# Mutations in a minibinder against a bacterial SET domain protein

The target was a SET domain-containing protein from the Terrabacteria group, and the sequence used may represent only one domain of it. The binding site combined a loop region, a short helix and a long helix near the C-terminus. All structures and outcomes described here were computed, and none was measured.

Target sequence: MVAMDTIVIKTENKFRSLITKQAYSKGEIICEIPTEKLFDKANRYTVQIAQDKHTEVGKLSALNHSCDPNVILDTERLIMVARRDIDKGEELSFFYPSTEWEMDAPFICLCGSSNCIHVVAGARFLPLSTLENHYLNRHIREMMIQLLNNTELHLSKLLENAEK

Starting binder sequence: MEFKAKIISKTLVKKFEEVKIYDVIVEFEDGSKLKDRMLEANIPELNKPIKLVYLEGGLLDEDGILYQPFGLKANEE

Co-folded model of the target and the binder:
Amino acid sequence: MVAMDTIVIKTENKFRSLITKQAYSKGEIICEIPTEKLFDKANRYTVQIAQDKHTEVGKLSALNHSCDPNVILDTERLIMVARRDIDKGEELSFFYPSTEWEMDAPFICLCGSSNCIHVVAGARFLPLSTLENHYLNRHIREMMIQLLNNTELHLSKLLENAEK
Amino acid sequence: MEFKAKIISKTLVKKFEEVKIYDVIVEFEDGSKLKDRMLEANIPELNKPIKLVYLEGGLLDEDGILYQPFGLKANEE
């Protein structure tokens, strides 16, 4: 099937990362996303692939979050793709909110970059202006639309009352 | 478009390391109440008046904090 031997898990001081042994050009498919065991809720080994569907992803569970990632997880095609050119030995990282609506284990990002989202808790907690700067999987886009429609319905009621 | 509101209650729904997430009840001037889910750092003092401005897909306060109340129904407790 797809060879996973070009990517390796590196563990230092209990922190895991996913490192590539091979260079990739922007747009290149790196590997397929494994779909091993399905859950209806997120855990630390899963990636969300649809609104109520989470899968264990093997080695890809070692992918860390980045606010400026070098890979994309495409959950419709179930592939990992280089977002930009990637050198041998680089750590692979993706934007967690691109797949995760509401995370089981949120954390604070300390990268300090100008585009840092600071709290990594899932797409639900991010403004649209932030999300529009990133690749988002279909289920994230759909769940955001649902949330906004519910908000807008209530706002129309508030506006109706104000006009009285 | 502006709305006056306040957070009248909050209930912890997730705590992991330094991150806390709450369900909050937002009460608007007309007495209506909506539920939102917010990061602790974004929640103002309870019962403090806040001004929310509707902008593309949400309500923003003066500090730019996003509120996305989804008002599925008001809680009576």
């Amino acid at each position: 099937m797809v060879a996973m031997d070009t990517i390796v898990i590196k563990t230092e001081n209990k922190f895991r990362s996913l490192i590539t042994k091979q260079a990739y050009s922007k747009g290149e498919i790196i590997c397929e996303i494994p779909t091993e065991k399905l859950f209806d809720k997120a855990n630390r080994y899963t990636v969300q692939i649809a609104q109520d569907k989470h899968t264990e992803v093997g080695k890809l569970s070692a992918l860390n979050h980045s606010c400026d990632p070098n890979v994309i997880l495409d959950t419709e095609r179930l592939i990992m793709v280089a977002r930009r050119d990637i050198d041998k030995g680089e750590e692979l990282s993706f934007f967690y909110p691109s797949t995760e609506w509401e995370m089981d284990a949120p954390f604070i990002c300390l990268c300090g970059s100008s585009n840092c989202i600071h709290v990594v808790a899932g797409a639900r907690f991010l403004p649209l202006s932030t999300l529009e700067n990133h690749y988002l999987n279909r289920h994230i886009r759909e769940m955001m639309i649902q949330l906004l429609n519910n908000t807008e319905l209530h706002l129309s009621k508030l506006l109706e009352n104000a006009e009285k | 478009m502006e709305f006056k509101a306040k957070i009248i209650s909050k209930t912890l729904v997730k705590k992991f390391e330094e991150v806390k997430i709450y369900d909050v009840i937002v009460e608007f001037e007309d007495g209506s109440k909506l539920k939102d889910r917010m990061l602790e750092a974004n929640i103002p003092e309870l019962n403090k008046p806040i001004k929310l401005v509707y902008l593309e897909g949400g309500l923003l306060d003066e500090d730019g904090i996003l509120y996305q109340p989804f008002g599925l129904k008001a809680n009576e407790e």

The binder had 77 residues, so every residue cited with a number above 100 belongs to the target. In the starting model, binder strands lay against the target loop around Pro106, the short helix carrying Arg124 and Phe125, and the long helix carrying Leu155, Leu158 and Leu159. Each variant was made from, and compared with, the incumbent, the best design up to that point.

## F3M

F3M gave a predicted loss. Phe3, in the binder's first strand, had packed against target Leu155, Leu158 and Leu159, whereas methionine reached only Leu155. A broad aromatic ring probably covered this leucine patch better than a narrow, flexible chain.

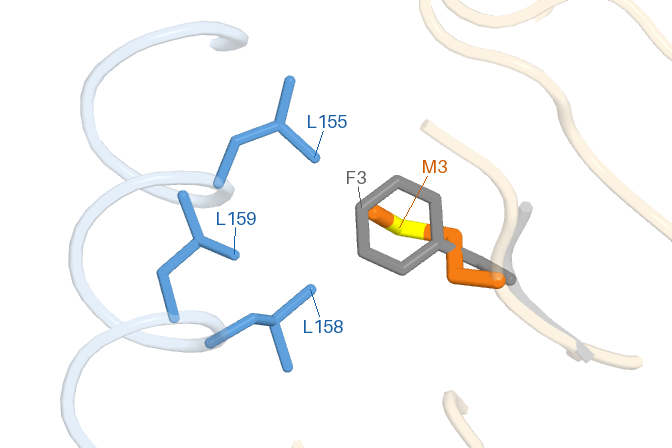
F3M beside target Leu155, Leu158 and Leu159, with the old side chain in gray, the new one in orange and target residues in blue. Only one of the repeated predictions is pictured each time, with dashes for its possible hydrogen bonds; the text counts only contacts that most of the models share.

## R37E

R37E was disfavored by the calculation. Binder Arg37, in the fourth strand, had formed a salt bridge with target Glu102 while lying near the like-charged Arg124. Glutamate reversed this arrangement, pairing with Arg124 and sitting close to Glu102, and still touched Phe125. The binder shifted, and its Gln68 and Pro69 lost interactions with the long helix. The new ion pair apparently did not substitute for the old one.

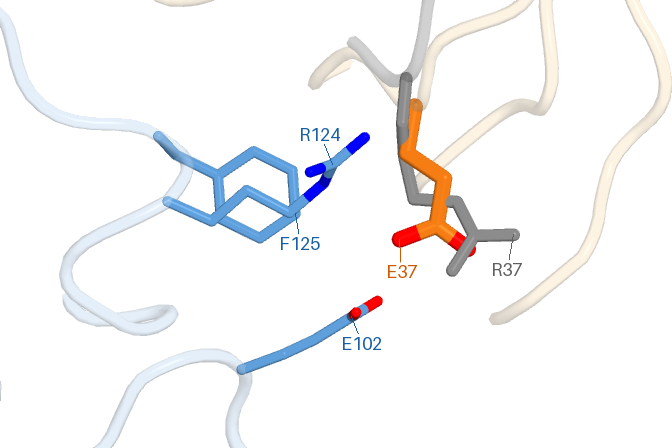
R37E with target Glu102, Arg124 and Phe125.

## Y54L

Y54L left predicted binding essentially unchanged and was not retained. In the binder's fifth strand, leucine packed against target Leu155 as tyrosine had, suggesting that this contact needed a nonpolar surface but not necessarily a ring.

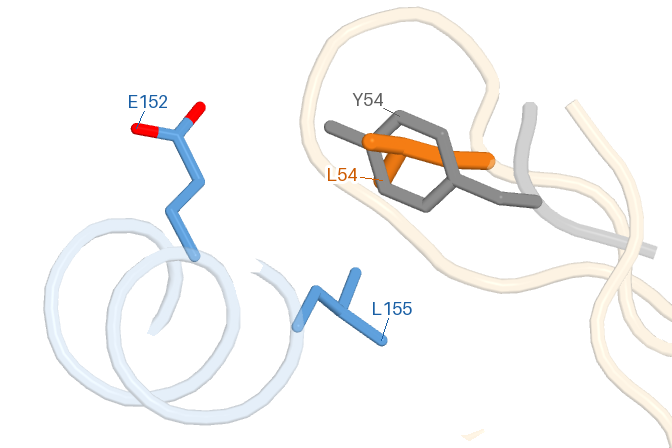
Y54L with target Glu152 and Leu155.

## L60K

L60K came out ahead in the prediction and became the incumbent. Neither leucine nor lysine at this position in the sixth strand touched the target consistently. Elsewhere, binder Gln68 gained a backbone hydrogen bond to target Arg124, and binder Arg37 no longer lay close to that same arginine. Any benefit was presumably indirect, and the contacts did not show how it arose.

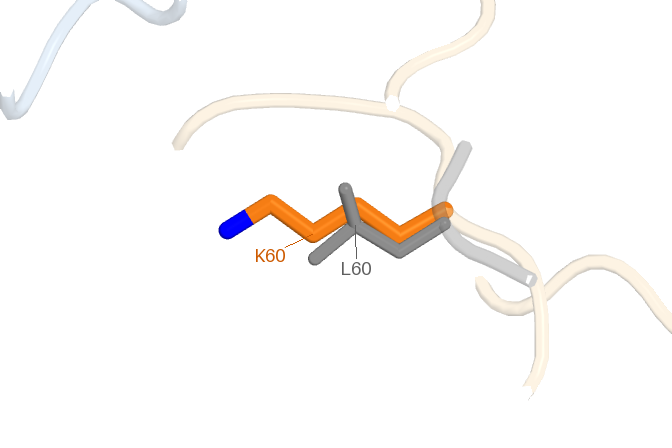
L60K, with no target residue close enough to be drawn.

## F3M with Lys60 present

Made in the new incumbent, F3M was predicted to diminish binding. Methionine now reached target Leu155 and Leu159 but still missed Leu158, and the backbone bond from binder Gln68 to Arg124 disappeared. Both backgrounds thus pointed to fuller coverage of the helix by phenylalanine.

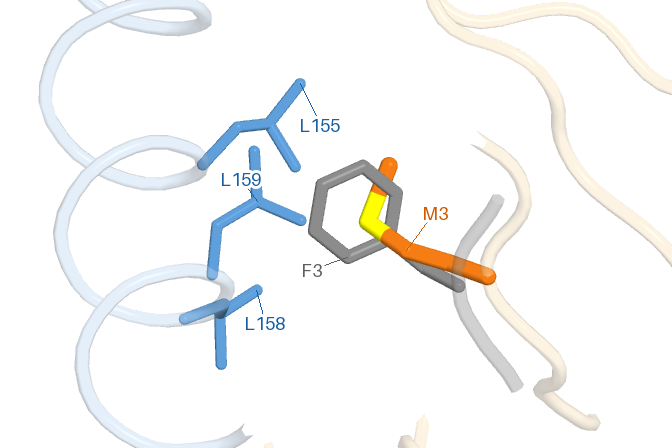
F3M in the Lys60 background, with target Leu155, Leu158 and Leu159.

## V19Y

V19Y produced a large predicted loss. Val19, in the binder's second strand, had nestled among target Pro106, Phe107, Ile108 and Val119. Tyrosine kept only Ile108 and Val119, the binder moved, and its Lys14 and Phe16 rearranged along the target loop. The ring was probably too bulky for the space that valine had filled.

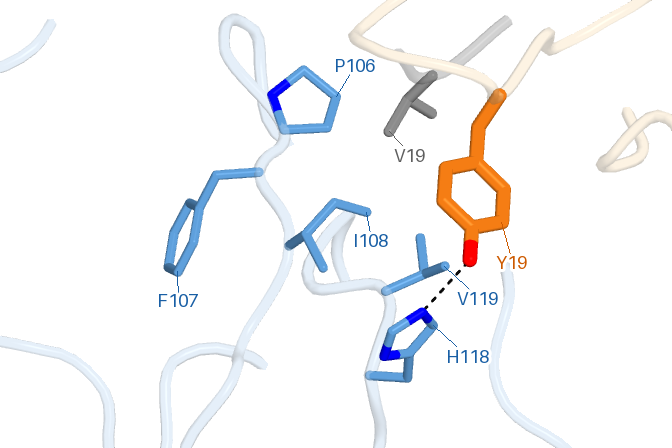
V19Y with target Pro106, Phe107, Ile108, His118 and Val119.

## F16L

The F16L variant was expected to be a weaker binder. Phe16, in the first strand, had rested on target Ala105 and Pro106, while leucine touched only Ala105. Aromatic rings stack well against proline, and losing that contact plausibly accounted for the result.

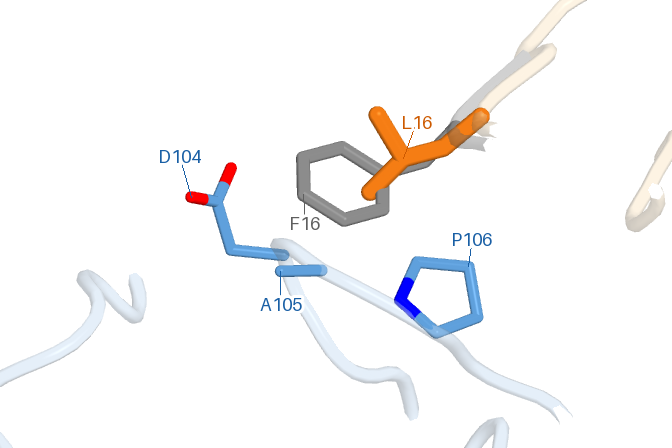
F16L with target Asp104, Ala105 and Pro106.

## N42D

N42D came out behind in the prediction. It placed a negative charge in a binder loop, where neither side chain made steady contact with the target. The Gln68 bond to target Arg124 was lost, but no direct contact explained the outcome.

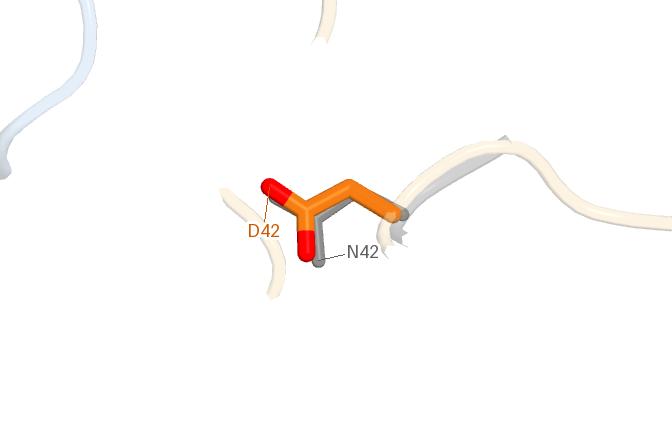
N42D, with no target residue near enough to be shown.

## M38L

The calculation disfavored M38L. Met38, in the binder's fourth strand, had only grazed target Phe125, and leucine made no lasting contact. Neighboring Arg37 again approached target Arg124, and the Gln68 backbone bond was lost. Branching may have disturbed the strand's local packing, although the contacts offered little evidence.

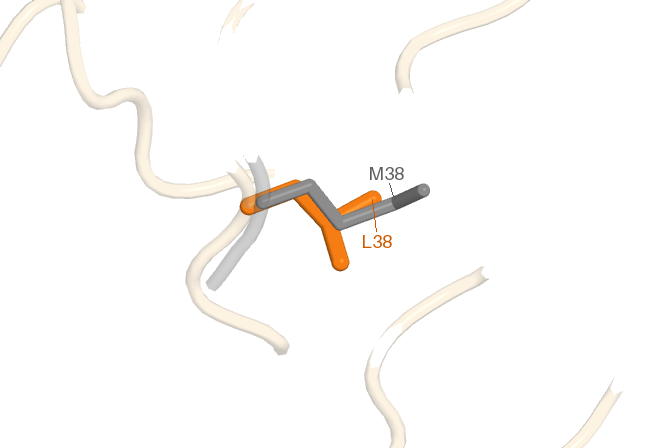
M38L, with no target residue within drawing range.

## L59K

L59K was predicted to diminish binding. Leu59, in the sixth strand, had packed against target Leu155, and lysine gave up that contact. The binder shifted, bringing its Asp63 and Ile65 to target Arg138 while breaking the salt bridge between its Asp36 and Arg124. A charged side chain was likely a poor partner for the helix's nonpolar face.

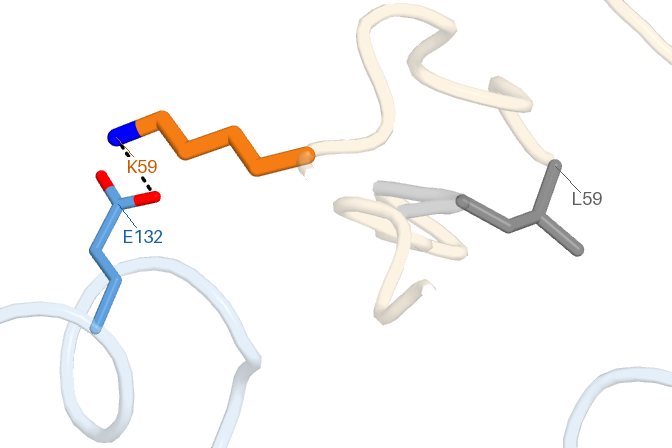
L59K with target Glu132, the old binder superimposed on the new pose.

## V19G

V19G led to a predicted loss. Glycine made none of valine's contacts with target Pro106, Phe107, Ile108 and Val119, and binder Leu39 also lost its packing against Phe125. Together with V19Y, this suggested a hollow that needed filling but had limited room.

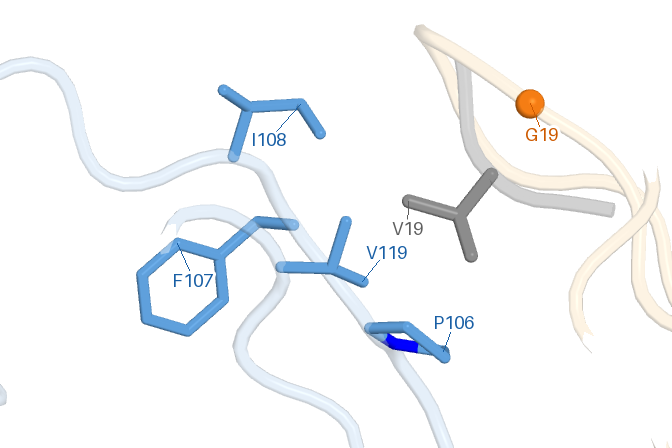
V19G with target Pro106, Phe107, Ile108 and Val119.

## L34F

L34F made no appreciable difference in the prediction, and the incumbent stood. Both side chains packed from the binder's third strand against target His154. Nearby, Phe70 replaced Pro69 in packing against target Thr151. The position appeared to accept either an aliphatic or an aromatic group.

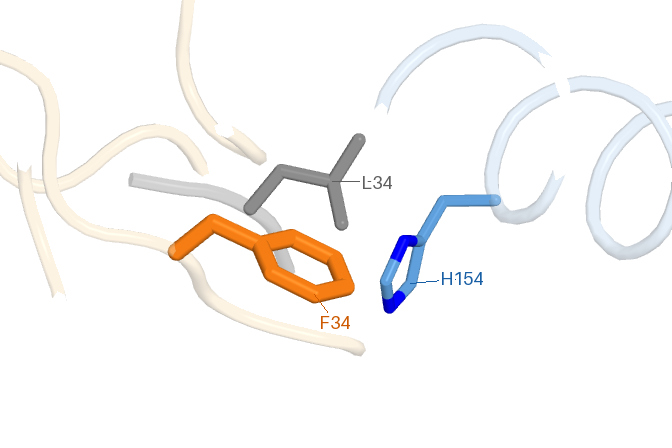
L34F with target His154.

## I21R

I21R was strongly disfavored by the calculation. Ile21, in the second strand, had packed against target Phe125. Arginine kept that contact and added a salt bridge to Glu102 and a hydrogen bond to the Met103 backbone, while binder Lys14 lost its packing on Pro106. The cost of burying a long, charged side chain in place of a compact hydrophobic one may have outweighed the new polar bonds.

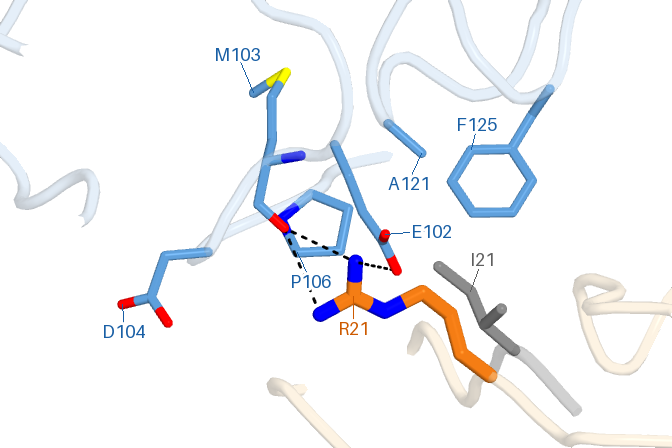
I21R with target residues including Glu102, Met103, Pro106 and Phe125.

## F28V

The F28V variant was expected to be a much weaker binder. In the incumbent, Phe28 of the second strand spanned target Leu155 and Leu158. Valine reached only Leu158, and the binder changed position. The smaller side chain probably left a gap against the long helix and may also have loosened the binder's own packing.

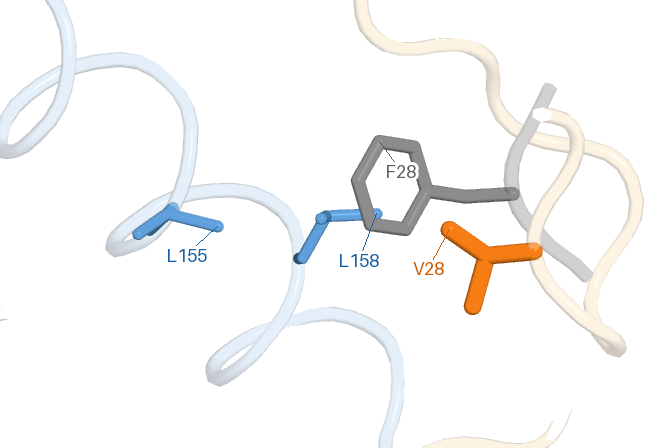
F28V with target Leu155 and Leu158.

## R37Y

R37Y fell far behind in the prediction. Binder Arg37 had paired with target Glu102 and lain against Phe125, but the tyrosine variant could not be placed reliably on the target, so its contacts were unknown. Like glutamate, tyrosine could not form a salt bridge with Glu102, consistent with a need for positive charge here.

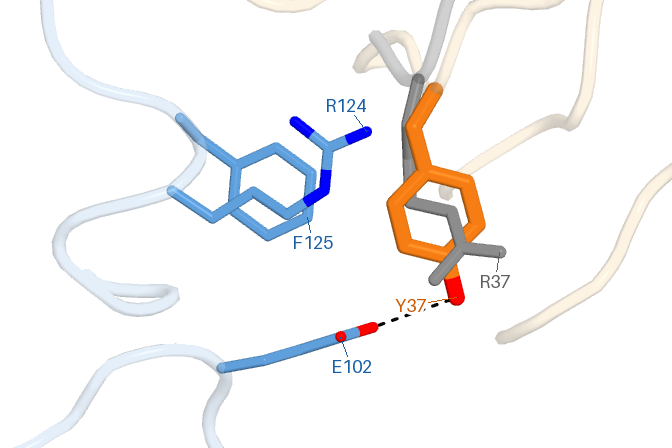
R37Y with target Glu102, Arg124 and Phe125.

## D36P

D36P was predicted to boost binding and joined L60K in the incumbent. Asp36, in a binder loop, had formed a salt bridge with target Arg124, whereas proline made no persistent contact. Binder Pro69 gained packing against Leu147, Asn150 and His154, although Phe28 lost Leu155. Proline restricts the backbone and may have helped seat the binder against the long helix. The Gln68 bond to Arg124 vanished here too, so its absence alone was a poor explanation for earlier losses.

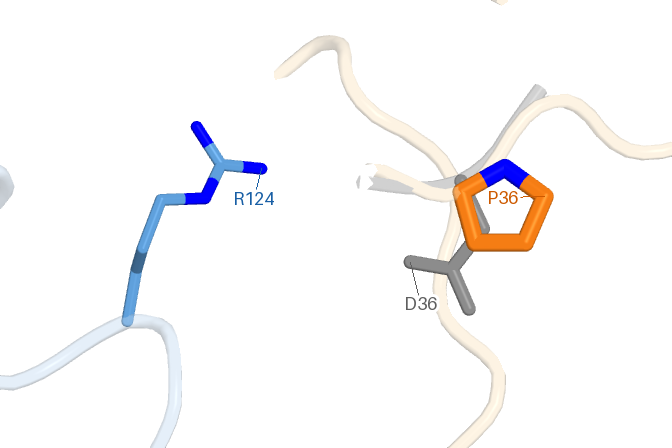
D36P with target Arg124.

## L59E

L59E resulted in a predicted loss. Glutamate lost the packing of binder Leu59 against target Leu155, and the binder shifted. Its Phe28 picked up His154 and Leu155, but Pro69 left Leu147 and Asn150, and Asp30 lost a hydrogen bond to Asn161. Because both charges were disfavored at position 59, the missing hydrophobic contact was the likely common cause.

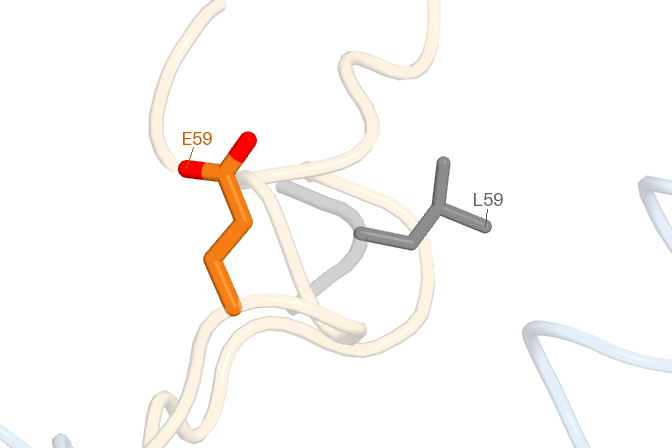
L59E with the old binder superimposed on the new pose and no target residue close enough to be drawn.

## The final design

The best design carried L60K and D36P. It came out far ahead of the starting binder in the prediction, and its interface was modelled with confidence.

Final binder sequence: MEFKAKIISKTLVKKFEEVKIYDVIVEFEDGSKLKPRMLEANIPELNKPIKLVYLEGGLKDEDGILYQPFGLKANEE

Neither new side chain contacted the target steadily. The original hydrophobic contacts largely persisted, while the binder's C-terminal loop engaged more of the target: Leu72 packed against Trp101, Met143 and Leu147, and the backbones of Gly71, Lys73 and Glu76 hydrogen-bonded to Asn150.

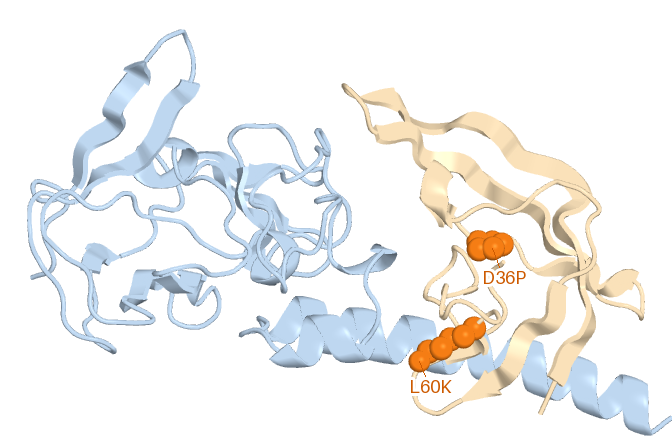
The final complex, with the target in pale blue, the binder in pale orange and the side chains that differ from the start as orange spheres.

## What the predictions favored at this site

The predictions favored hydrophobic side chains sized to each patch. Against target Leu155, Leu158 and Leu159, these were phenylalanines at binder positions 3 and 28 and leucine at 59. The target loop around Pro106 was best served by an aromatic ring at 16 and a compact valine at 19. Target Phe125 and Glu102 favored isoleucine at 21 and arginine at 37. Positions 34 and 54 tolerated the nonpolar alternatives tried, and proline at 36 and lysine at 60 appeared to help indirectly.

The calculations argued against slimmer replacements for those phenylalanines, a large ring or glycine at 19, arginine at 21, either charge at 59 and replacement of Arg37. Even with little or no direct contact, Met38 and Asn42 were preferred to their substitutes. A salt bridge was not in itself a sign of improvement, since variants that formed new ones fell behind in the prediction and a variant that gave one up came out ahead.